# Fitting a nanobody to a plasmid stabilization protein

How does a binder grip a surface where oily and charged side chains sit shoulder to shoulder? That was the problem posed by our target, a plasmid stabilization protein from Pseudomonadota. Its site was mostly helical, with a short stretch of strand alongside. Leucines and alanines offered surface to bury, but among them lay glutamines, histidines, aspartates and arginines, which give up water reluctantly unless they find another partner.

Every structure and every effect on binding here was computed, not measured.

The target sequence: MRHFFSAEALSDLQRLHDFIAQENPAAASHVARELLDGISGLRRFPRMGKRVVIAPEQQAPDEIRDWLTGNYIVRYLILDDRIIILRIWHGKEDRG

The starting binder, a nanobody of 117 residues: EVQLVESGGGLVQPGGSLRLSCVGSGRIDSIFFTGWYRQAPGQEPEFLARILILGNTYYADSVKGRFTISRDLAKSTVYLQMDYLKPEDTAVYYCNALLIDDGGEAWGQGTQVTVSS

Co-folded model of the target and the binder:
């Protein structure tokens, strides 16, 4: 099983990196490395993330999951032969 | 696996210019960013510039306005154009890359830049 980043996820990753890098380039590098390493692990256990809840008593399809790692939330889509990283947020960001 | 090779260093007079090259080989389509650092003897490594997978660039304040990072995707090469060089720019310059697949890092061997009259 392989994983891929959507255009939106690539933009999210770049934005999160740039926010940290303005103050601390080494920290931005470290966070990016740890986050990418963790995301690569989703291939081994694709369903370890939680199902996404759209509204009270309404959930997204079972194939869409949120995985929490440190201060970040990774939303991804599970397909038969791959996963697609859809979005990445900092835990205190508005996910709207 | 990604390999990086720097070139373009050398001896230059104050006020002069150099362009460093970082040529990548291997799985270069997996690079999240390519960046430049430098280290002078007895100093901690210093971040200089970074170009991200979507093309955004970022510079350290110490070199903003004098150094420009760019890339040629067809040649798998990232450049650091260094203008108005000063003696304090003397250092070994390294390029590095972070891989999007798993967060692995690649580093070049370094290229010496010496700014002296």
């Amino acid at each position: 099983m392989r994983h891929f980043f959507s255009a939106e996820a690539l933009s999210d990753l770049q934005r999160l990196h740039d926010f940290i890098a303005q103050e601390n380039p080494a920290a931005a590098s470290h966070v990016a490395r740890e986050l990418l390493d963790g995301i690569s692990g989703l291939r081994r256990f694709p369903r370890m993330g939680k199902r996404v809840v759209i509204a009270p008593e309404q959930q997204a399809p079972d194939e869409i999951r949120d995985w929490l790692t440190g201060n970040y939330i990774v939303r991804y889509l599970i397909l038969d032969d791959r996963i697609i990283i859809l979005r990445i947020w900092h835990g205190k960001e508005d996910r709207g | 696996e990604v390999q990086l090779v720097e070139s373009g260093g050398g001896l230059v007079q104050p006020g002069g210019s150099l362009r460093l090259s970082c040529v990548g080989s291997g799985r270069i389509d997996s690079i999240f960013f390519t960046g430049w650092y430098r280290q002078a003897p007895g100093q901690e490594p210093e971040f200089l510039a970074r170009i991200l997978i979507l093309g955004n660039t970022y510079y350290a304040d110490s070199v903003k306005g004098r150094f420009t990072i760019s890339r040629d995707l067809a040649k798998s090469t990232v450049y650091l154009q260094m203008d108005y060089l000063k003696p304090e720019d003397t250092a070994v310059y390294y390029c590095n890359a972070l891989l999007i697949d798993d967060g692995g890092e690649a580093w070049g061997q370094g290229t010496q830049v010496t700014v002296s009259s």

Residues are numbered sequentially along each chain, not by an antibody scheme. Each design was made by mutating the best binder so far, the incumbent, and only an improvement replaced it.

## 1. Y58F

We began in the binder's CDR2, where Y58 had no consistent contact with the target. The Y58F variant was predicted to bind more tightly than the starting design, and it became the incumbent.

The new ring lay against target H17, D18 and A21. Only a hydroxyl had gone, so a plausible reading is that a purely nonpolar side chain could settle here without the cost of burying a polar group.

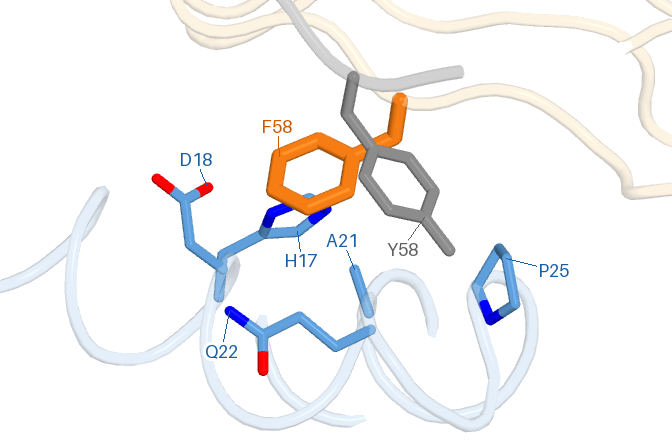
Y58F with target H17, D18, A21, Q22 and P25; in the close-ups the old side chain is gray, the new one orange and the target's residues blue. The close-ups each come from a single predicted structure, whose polar contacts are dashed; only those that persist from model to model count as bonds in the text.

## 2. F32V and L52T

Binder F32, in CDR1, rested on target L13, Q14, H17 and A32, while L52 in CDR2 leaned on target Q14 and H17. With F32V and L52T, the modelled hold on the target loosened drastically.

The binder could no longer be placed reliably. Both mutations removed nonpolar bulk from the same patch, which may explain the loss, but their shares could not be separated.

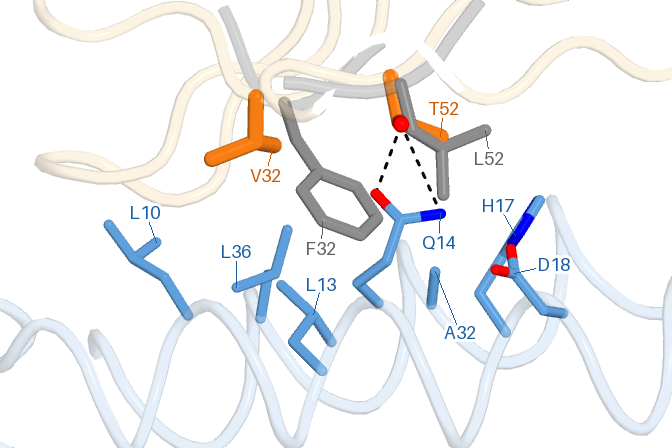
F32V and L52T with target L10, L13, Q14, H17, D18, A32 and L36.

## 3. F32W

Next, the phenylalanine against target L13, Q14 and H17 was enlarged. With F32W, computed binding came out far weaker than for the incumbent.

The tryptophan touched target L13, H17 and A32, but no longer Q14. Elsewhere, binder F33 lost target H17, and binder L54 lost both target S11 and its backbone hydrogen bond to Q14. The larger ring probably fitted poorly and pushed its neighbours off the helix.

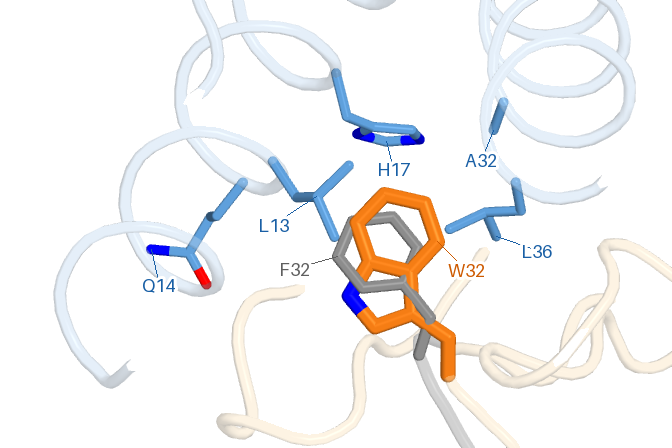
F32W with target L13, Q14, H17, A32 and L36.

## 4. F32L and L52R

Binder F32 and L52 both bore on target Q14 and H17. The variant carrying F32L and L52R was predicted to bind far less tightly than the incumbent.

No trustworthy arrangement of the complex emerged. Losing a flat ring could have done it, as could putting a long, charged arginine into a close-fitting spot.

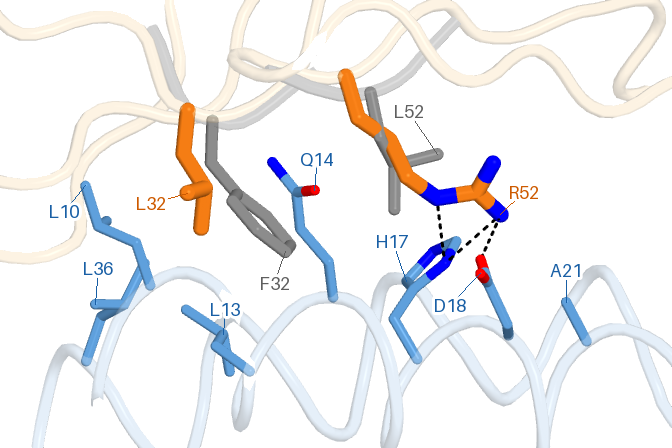
F32L and L52R with target L10, L13, Q14, H17, D18, A21 and L36.

## 5. L54H

In CDR2, binder L54 covered target L10, S11 and Q14, and its backbone hydrogen-bonded to Q14. With L54H, the predicted grip loosened.

Histidine kept the backbone bond and added hydrogen bonds to target Q14 and D18, but it left L10 and S11. Binder N56 also lost target Q14, and binder I100 lost target L13. The new bonds apparently did not repay the lost nonpolar contact and the displaced neighbour.

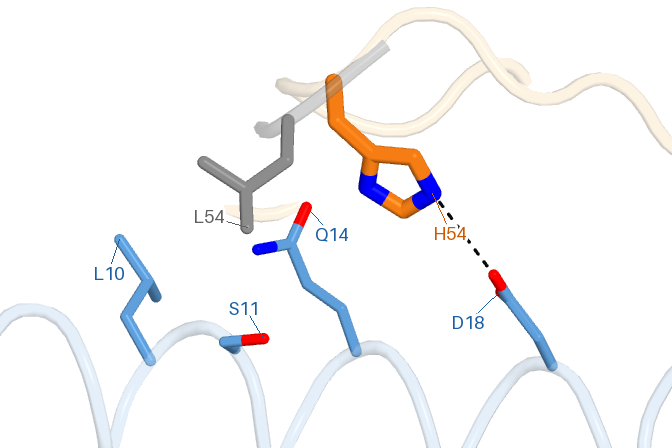
L54H with target L10, S11, Q14 and D18.

## 6. I53V and N56S

Also in CDR2, binder I53 only brushed target L10 and Q14, while N56 lay against Q14 and hydrogen-bonded to it and to D18. With I53V and N56S, modelled binding came out stronger, and both mutations entered the incumbent.

Valine now sat against target L10, and serine kept the bonds to Q14 and D18. Binder F32 gained contact with target A32, and binder F58 with target Q22. Smaller side chains may have let the loop seat more closely, though the credit belonged to the pair.

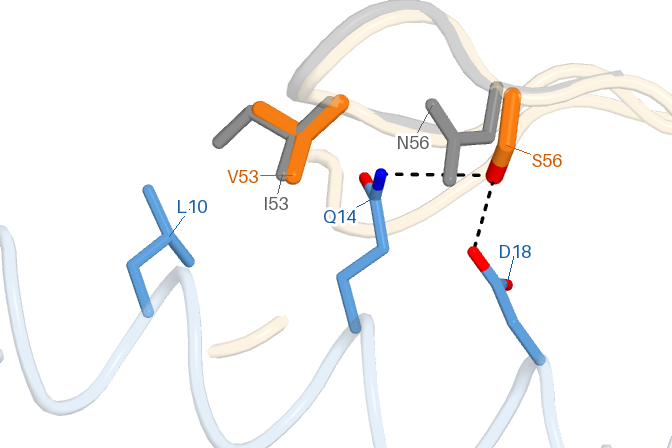
I53V and N56S with target L10, Q14 and D18.

## 7. F32L and L99P

Binder F32 now nestled among target L10, L13, Q14, H17 and A32, whereas L99 in CDR3 merely grazed target L36. The F32L, L99P variant was predicted to bind much less tightly than the incumbent.

Leucine at 32 retained only target L13, and binder V53 lost target L10. Proline still grazed L36. The contacts pointed toward position 32, but proline could also have distorted CDR3.

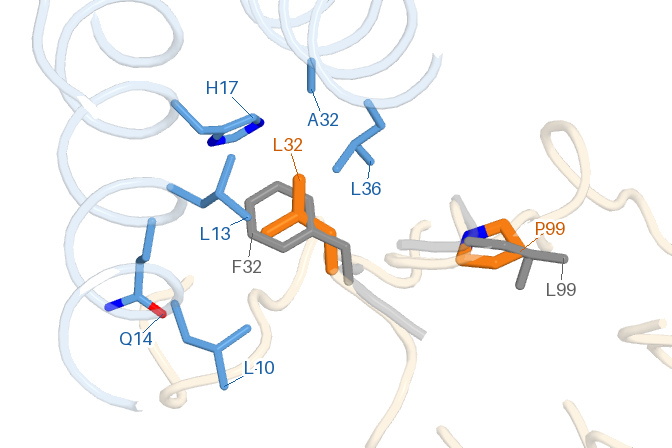
F32L and L99P with target L10, L13, Q14, H17, A32 and L36.

## 8. F32L

Here F32L came alone, replacing the ring that lay among target L10, L13, Q14, H17 and A32. The computed hold on the target loosened sharply.

Leucine made only glancing contact with target L13, A32 and L36. This mutation was therefore enough for a large predicted loss. Since tryptophan had also fared badly, the pocket seemed to need phenylalanine's particular size and shape.

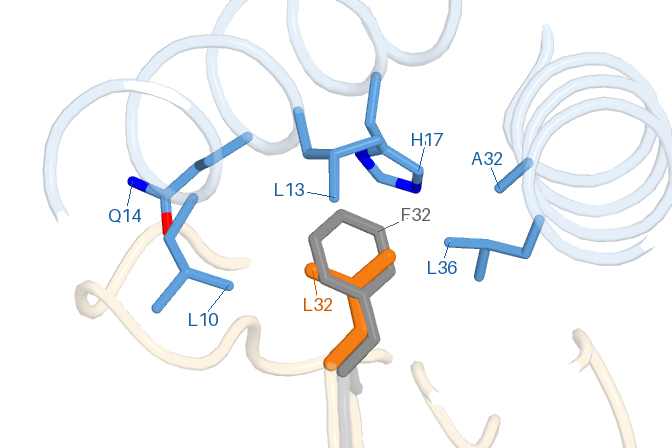
F32L with target L10, L13, Q14, H17, A32 and L36.

## 9. F58P and G103Y

Binder F58 spanned target H17, D18, A21 and Q22, and G103 in CDR3 skimmed target R33, L36 and D37. With F58P and G103Y, predicted binding came out weaker than for the incumbent.

Proline kept only target A21. Tyrosine settled against target R33, L36 and D37, and the backbones of binder I100 and D101 gained hydrogen bonds to target H3 and R43, respectively. Those gains may have been outweighed by lost coverage at 58 or by backbone strain from either mutation.

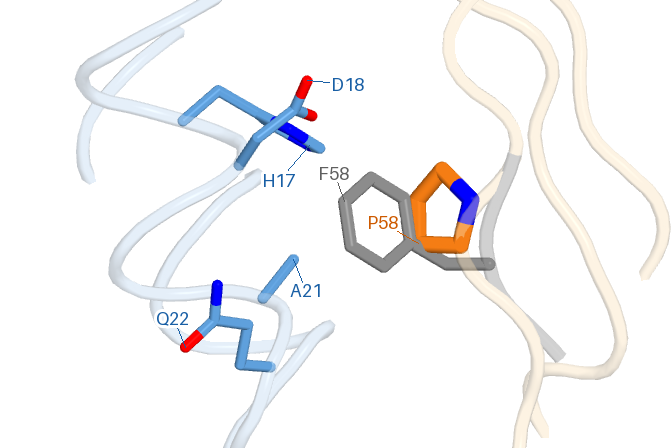
F58P with target H17, D18, A21 and Q22.

## 10. G55A and D102H

Binder G55 in CDR2 lightly touched target Q14, as D102 in CDR3 did target R33, L36, D37 and S40. The G55A, D102H variant was predicted to bind about as tightly as the incumbent, which stayed in place.

Both new residues remained on the fringe, alanine near target Q14 and histidine near L36, D37 and S40. Presumably neither was engaged enough to matter much.

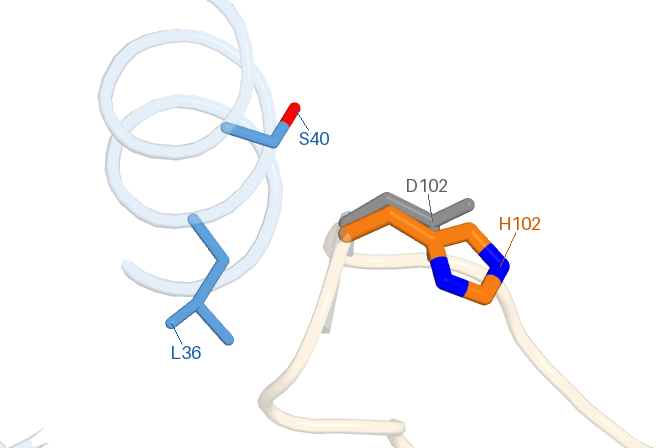
D102H with target L36 and S40.

## 11. F33S and S56V

In CDR1, binder F33 rested on target H17 and S29, and in CDR2, S56 hydrogen-bonded to target Q14 and D18. With F33S and S56V, the modelled hold loosened severely.

The position of the binder became uncertain. An aromatic surface and a hydrogen-bonding hydroxyl had disappeared together, and either loss could have been responsible.

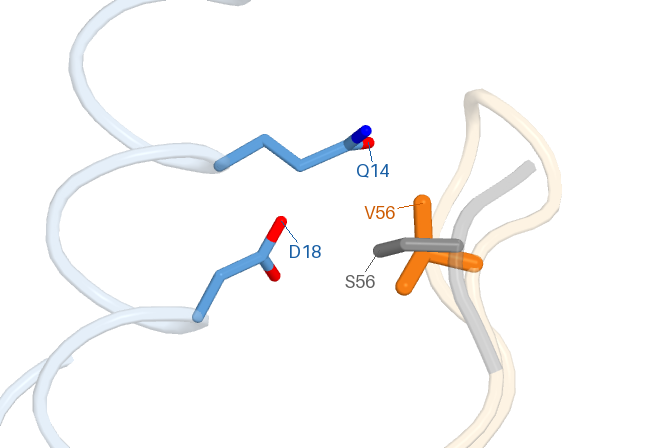
S56V with target Q14 and D18.

## 12. F58L and G103M

Again, binder F58 lay across target H17, D18, A21 and Q22, with G103 just reaching target R33, L36 and D37. With F58L and G103M, computed binding came out far weaker than for the incumbent.

Leucine shifted to target A21 and P25, methionine met D37 and S40, and binder V53 lost target L10. Both new side chains found partners, so the contacts did not readily explain so large a drop.

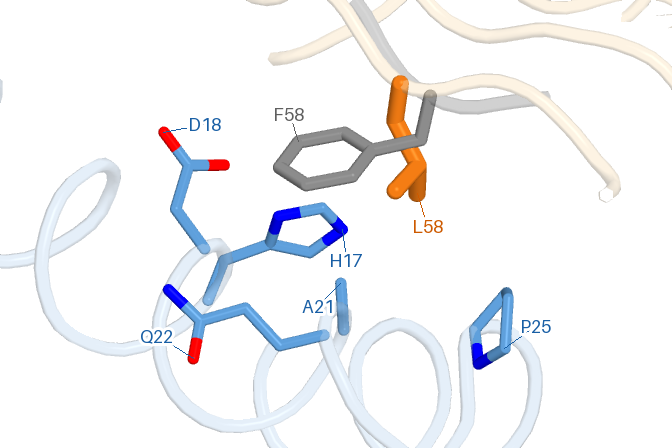
F58L with target H17, D18, A21, Q22 and P25.

## 13. G103E and E105L

In CDR3, binder G103 sat near target R33, L36 and D37, and E105 formed a salt bridge with R33. The G103E, E105L variant was predicted to bind far less tightly than the incumbent.

The new glutamate put negative charge beside target D37, while leucine at 105 hardly reached R33. An attraction was gone and a repulsion had appeared, and both probably contributed.

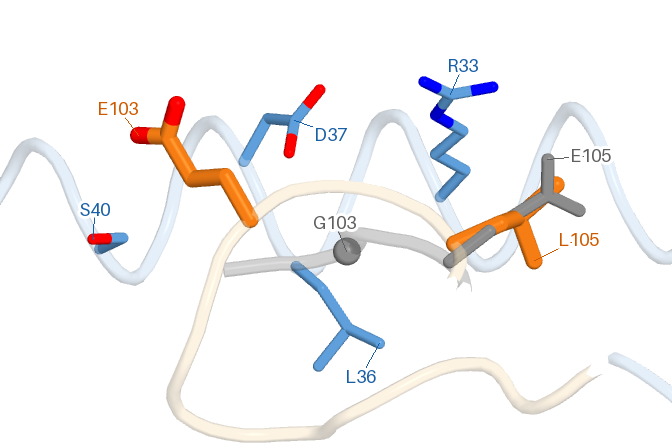
G103E and E105L with target R33, L36, D37 and S40.

## 14. D101H and G103F

The backbone of binder D101, in CDR3, hydrogen-bonded to H3 on the target's strand, and G103 skirted target R33, L36 and D37. With D101H and G103F, the predicted hold loosened.

Histidine lost that bond and only brushed target H3 and F4, while phenylalanine found no lasting partner. Every replacement of G103 had accompanied a loss, hinting that the loop needed glycine's flexibility, but none had been made alone.

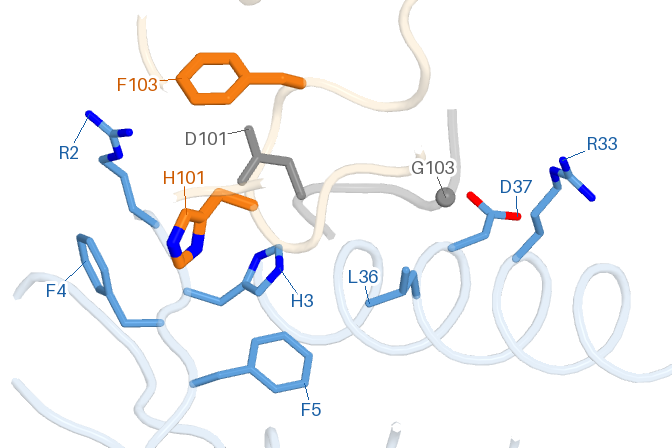
D101H and G103F with target R2, H3, F4, F5, R33, L36 and D37.

## 15. F32L and D101I

Binder F32 filled its pocket among target L10, L13, Q14, H17 and A32, and D101 made its backbone bond to target H3. With F32L and D101I, modelled binding came out much weaker than for the incumbent.

Isoleucine kept the bond and added side-chain contact with H3. But leucine at 32 again had only a tenuous reach, and binder V53 lost target L10. Given design 8, F32L could account for the result.

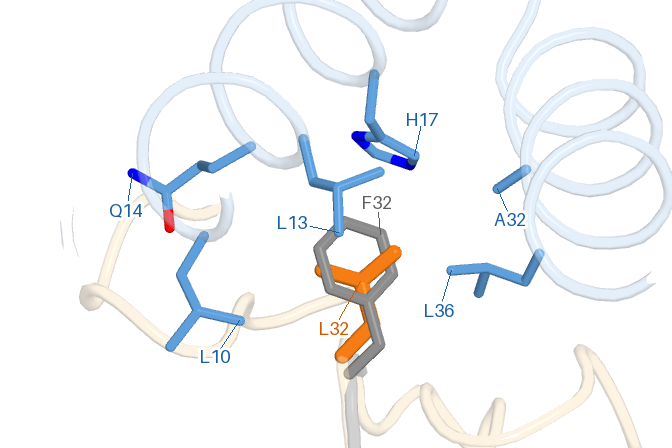
F32L with target L10, L13, Q14, H17, A32 and L36.

## 16. L52V and I100L

Binder L52 leaned on target Q14 and H17, and I100 in CDR3 touched F5 on the target's strand. The L52V, I100L variant was predicted to bind more tightly, and it became the incumbent.

Valine kept target Q14 but gave up H17. Leucine at 100 reached both target F5 and L10, linking strand and helix. Its different branching may have suited that nonpolar corner, though neither mutation was tested alone.

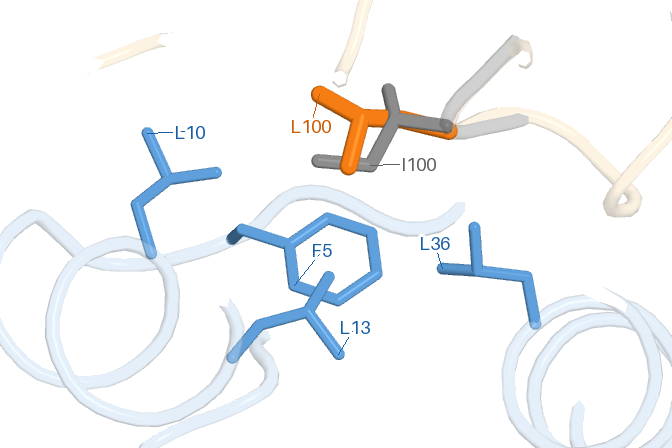
I100L with target F5, L10, L13 and L36.

## 17. F58L

In the new incumbent, binder F58 still covered target H17, D18, A21 and Q22. With F58L, the computed hold was essentially unchanged, and phenylalanine stayed.

Leucine again lay against target A21 and P25, so this position apparently accepted a nonpolar side chain without a ring. That cast suspicion on G103M in design 12, although the background had since changed.

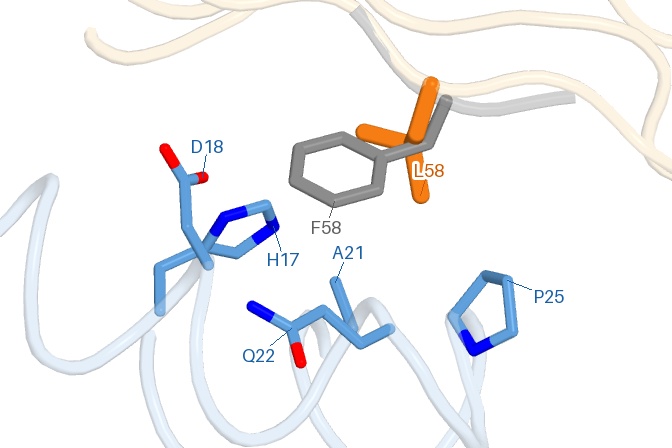
F58L with target H17, D18, A21, Q22 and P25.

## 18. F33N and S56A

Binder F33 lay on target H17 and S29, and S56 bonded to target Q14 and D18. With F33N and S56A, predicted binding came out far weaker than for the incumbent.

No dependable binding geometry was found. As in design 11, ring and hydroxyl went together, so at least one probably mattered greatly, but we could not say which.

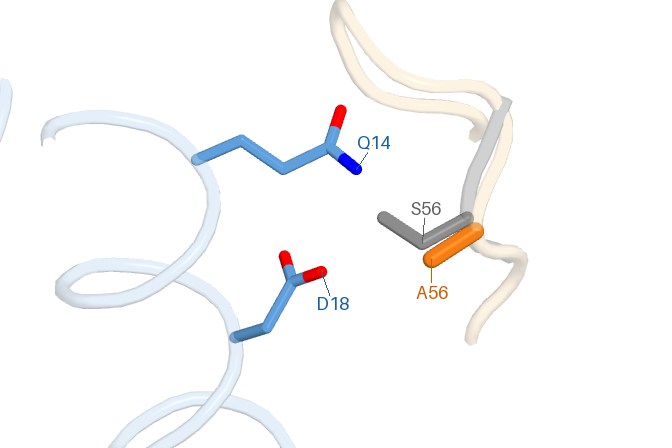
S56A with target Q14 and D18, the variant laid onto the earlier design's pose.

## 19. L99V

Binder L99, in CDR3, made only slight contact with target L36. The L99V variant was predicted to bind about as tightly as the incumbent and was not kept.

Valine was equally peripheral, which likely explained the tolerance. A hydrogen bond appeared between the backbones of binder D102 and target D37, without evident benefit.

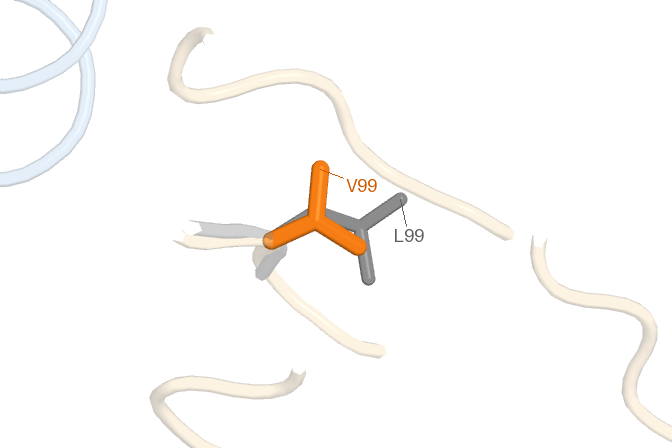
L99V, with no target residue close enough to be drawn.

## What this target wants

The best binder was design 16, carrying L52V, I53V, N56S, Y58F and I100L. It was predicted to bind far more tightly than the starting design, with a confidently modelled interface.

Its sequence: EVQLVESGGGLVQPGGSLRLSCVGSGRIDSIFFTGWYRQAPGQEPEFLARIVVLGSTFYADSVKGRFTISRDLAKSTVYLQMDYLKPEDTAVYYCNALLLDDGGEAWGQGTQVTVSS

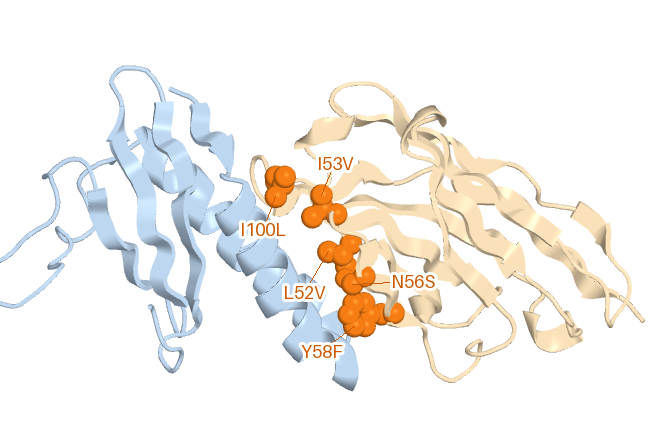
The whole final complex, with the target pale blue, the binder pale orange and the side chains that differ from the start as orange spheres.

Above all, the predictions favored phenylalanine at binder position 32, against target L13, Q14, H17 and A32. Around it they favored nonpolar side chains: leucine at 54 on target S11 and Q14, and phenylalanine or leucine at 58 over target A21. Valines at 52 and 53, serine at 56 and leucine at 100, facing target F5 and L10, all arrived in pairs of mutations.

They also favored keeping binder F33 on target H17 and S29, the hydroxyl of S56 toward target Q14 and D18, glycine at 103, and E105 opposite target R33, although that evidence too came from paired mutations. Binder F47 and R50 near target P25, and L98 on target A32, R33 and L36, contributed contacts but were never varied. Nor was binder R27, which lay close to the like charge of target R2.

Binder positions 55, 99 and 102 tolerated the changes tried. What the predictions disfavored was resizing F32, trading the nonpolar contact at 54 for hydrogen bonds, stripping positions 33 and 56 together, and placing an acid beside target D37 while giving up the salt bridge to R33.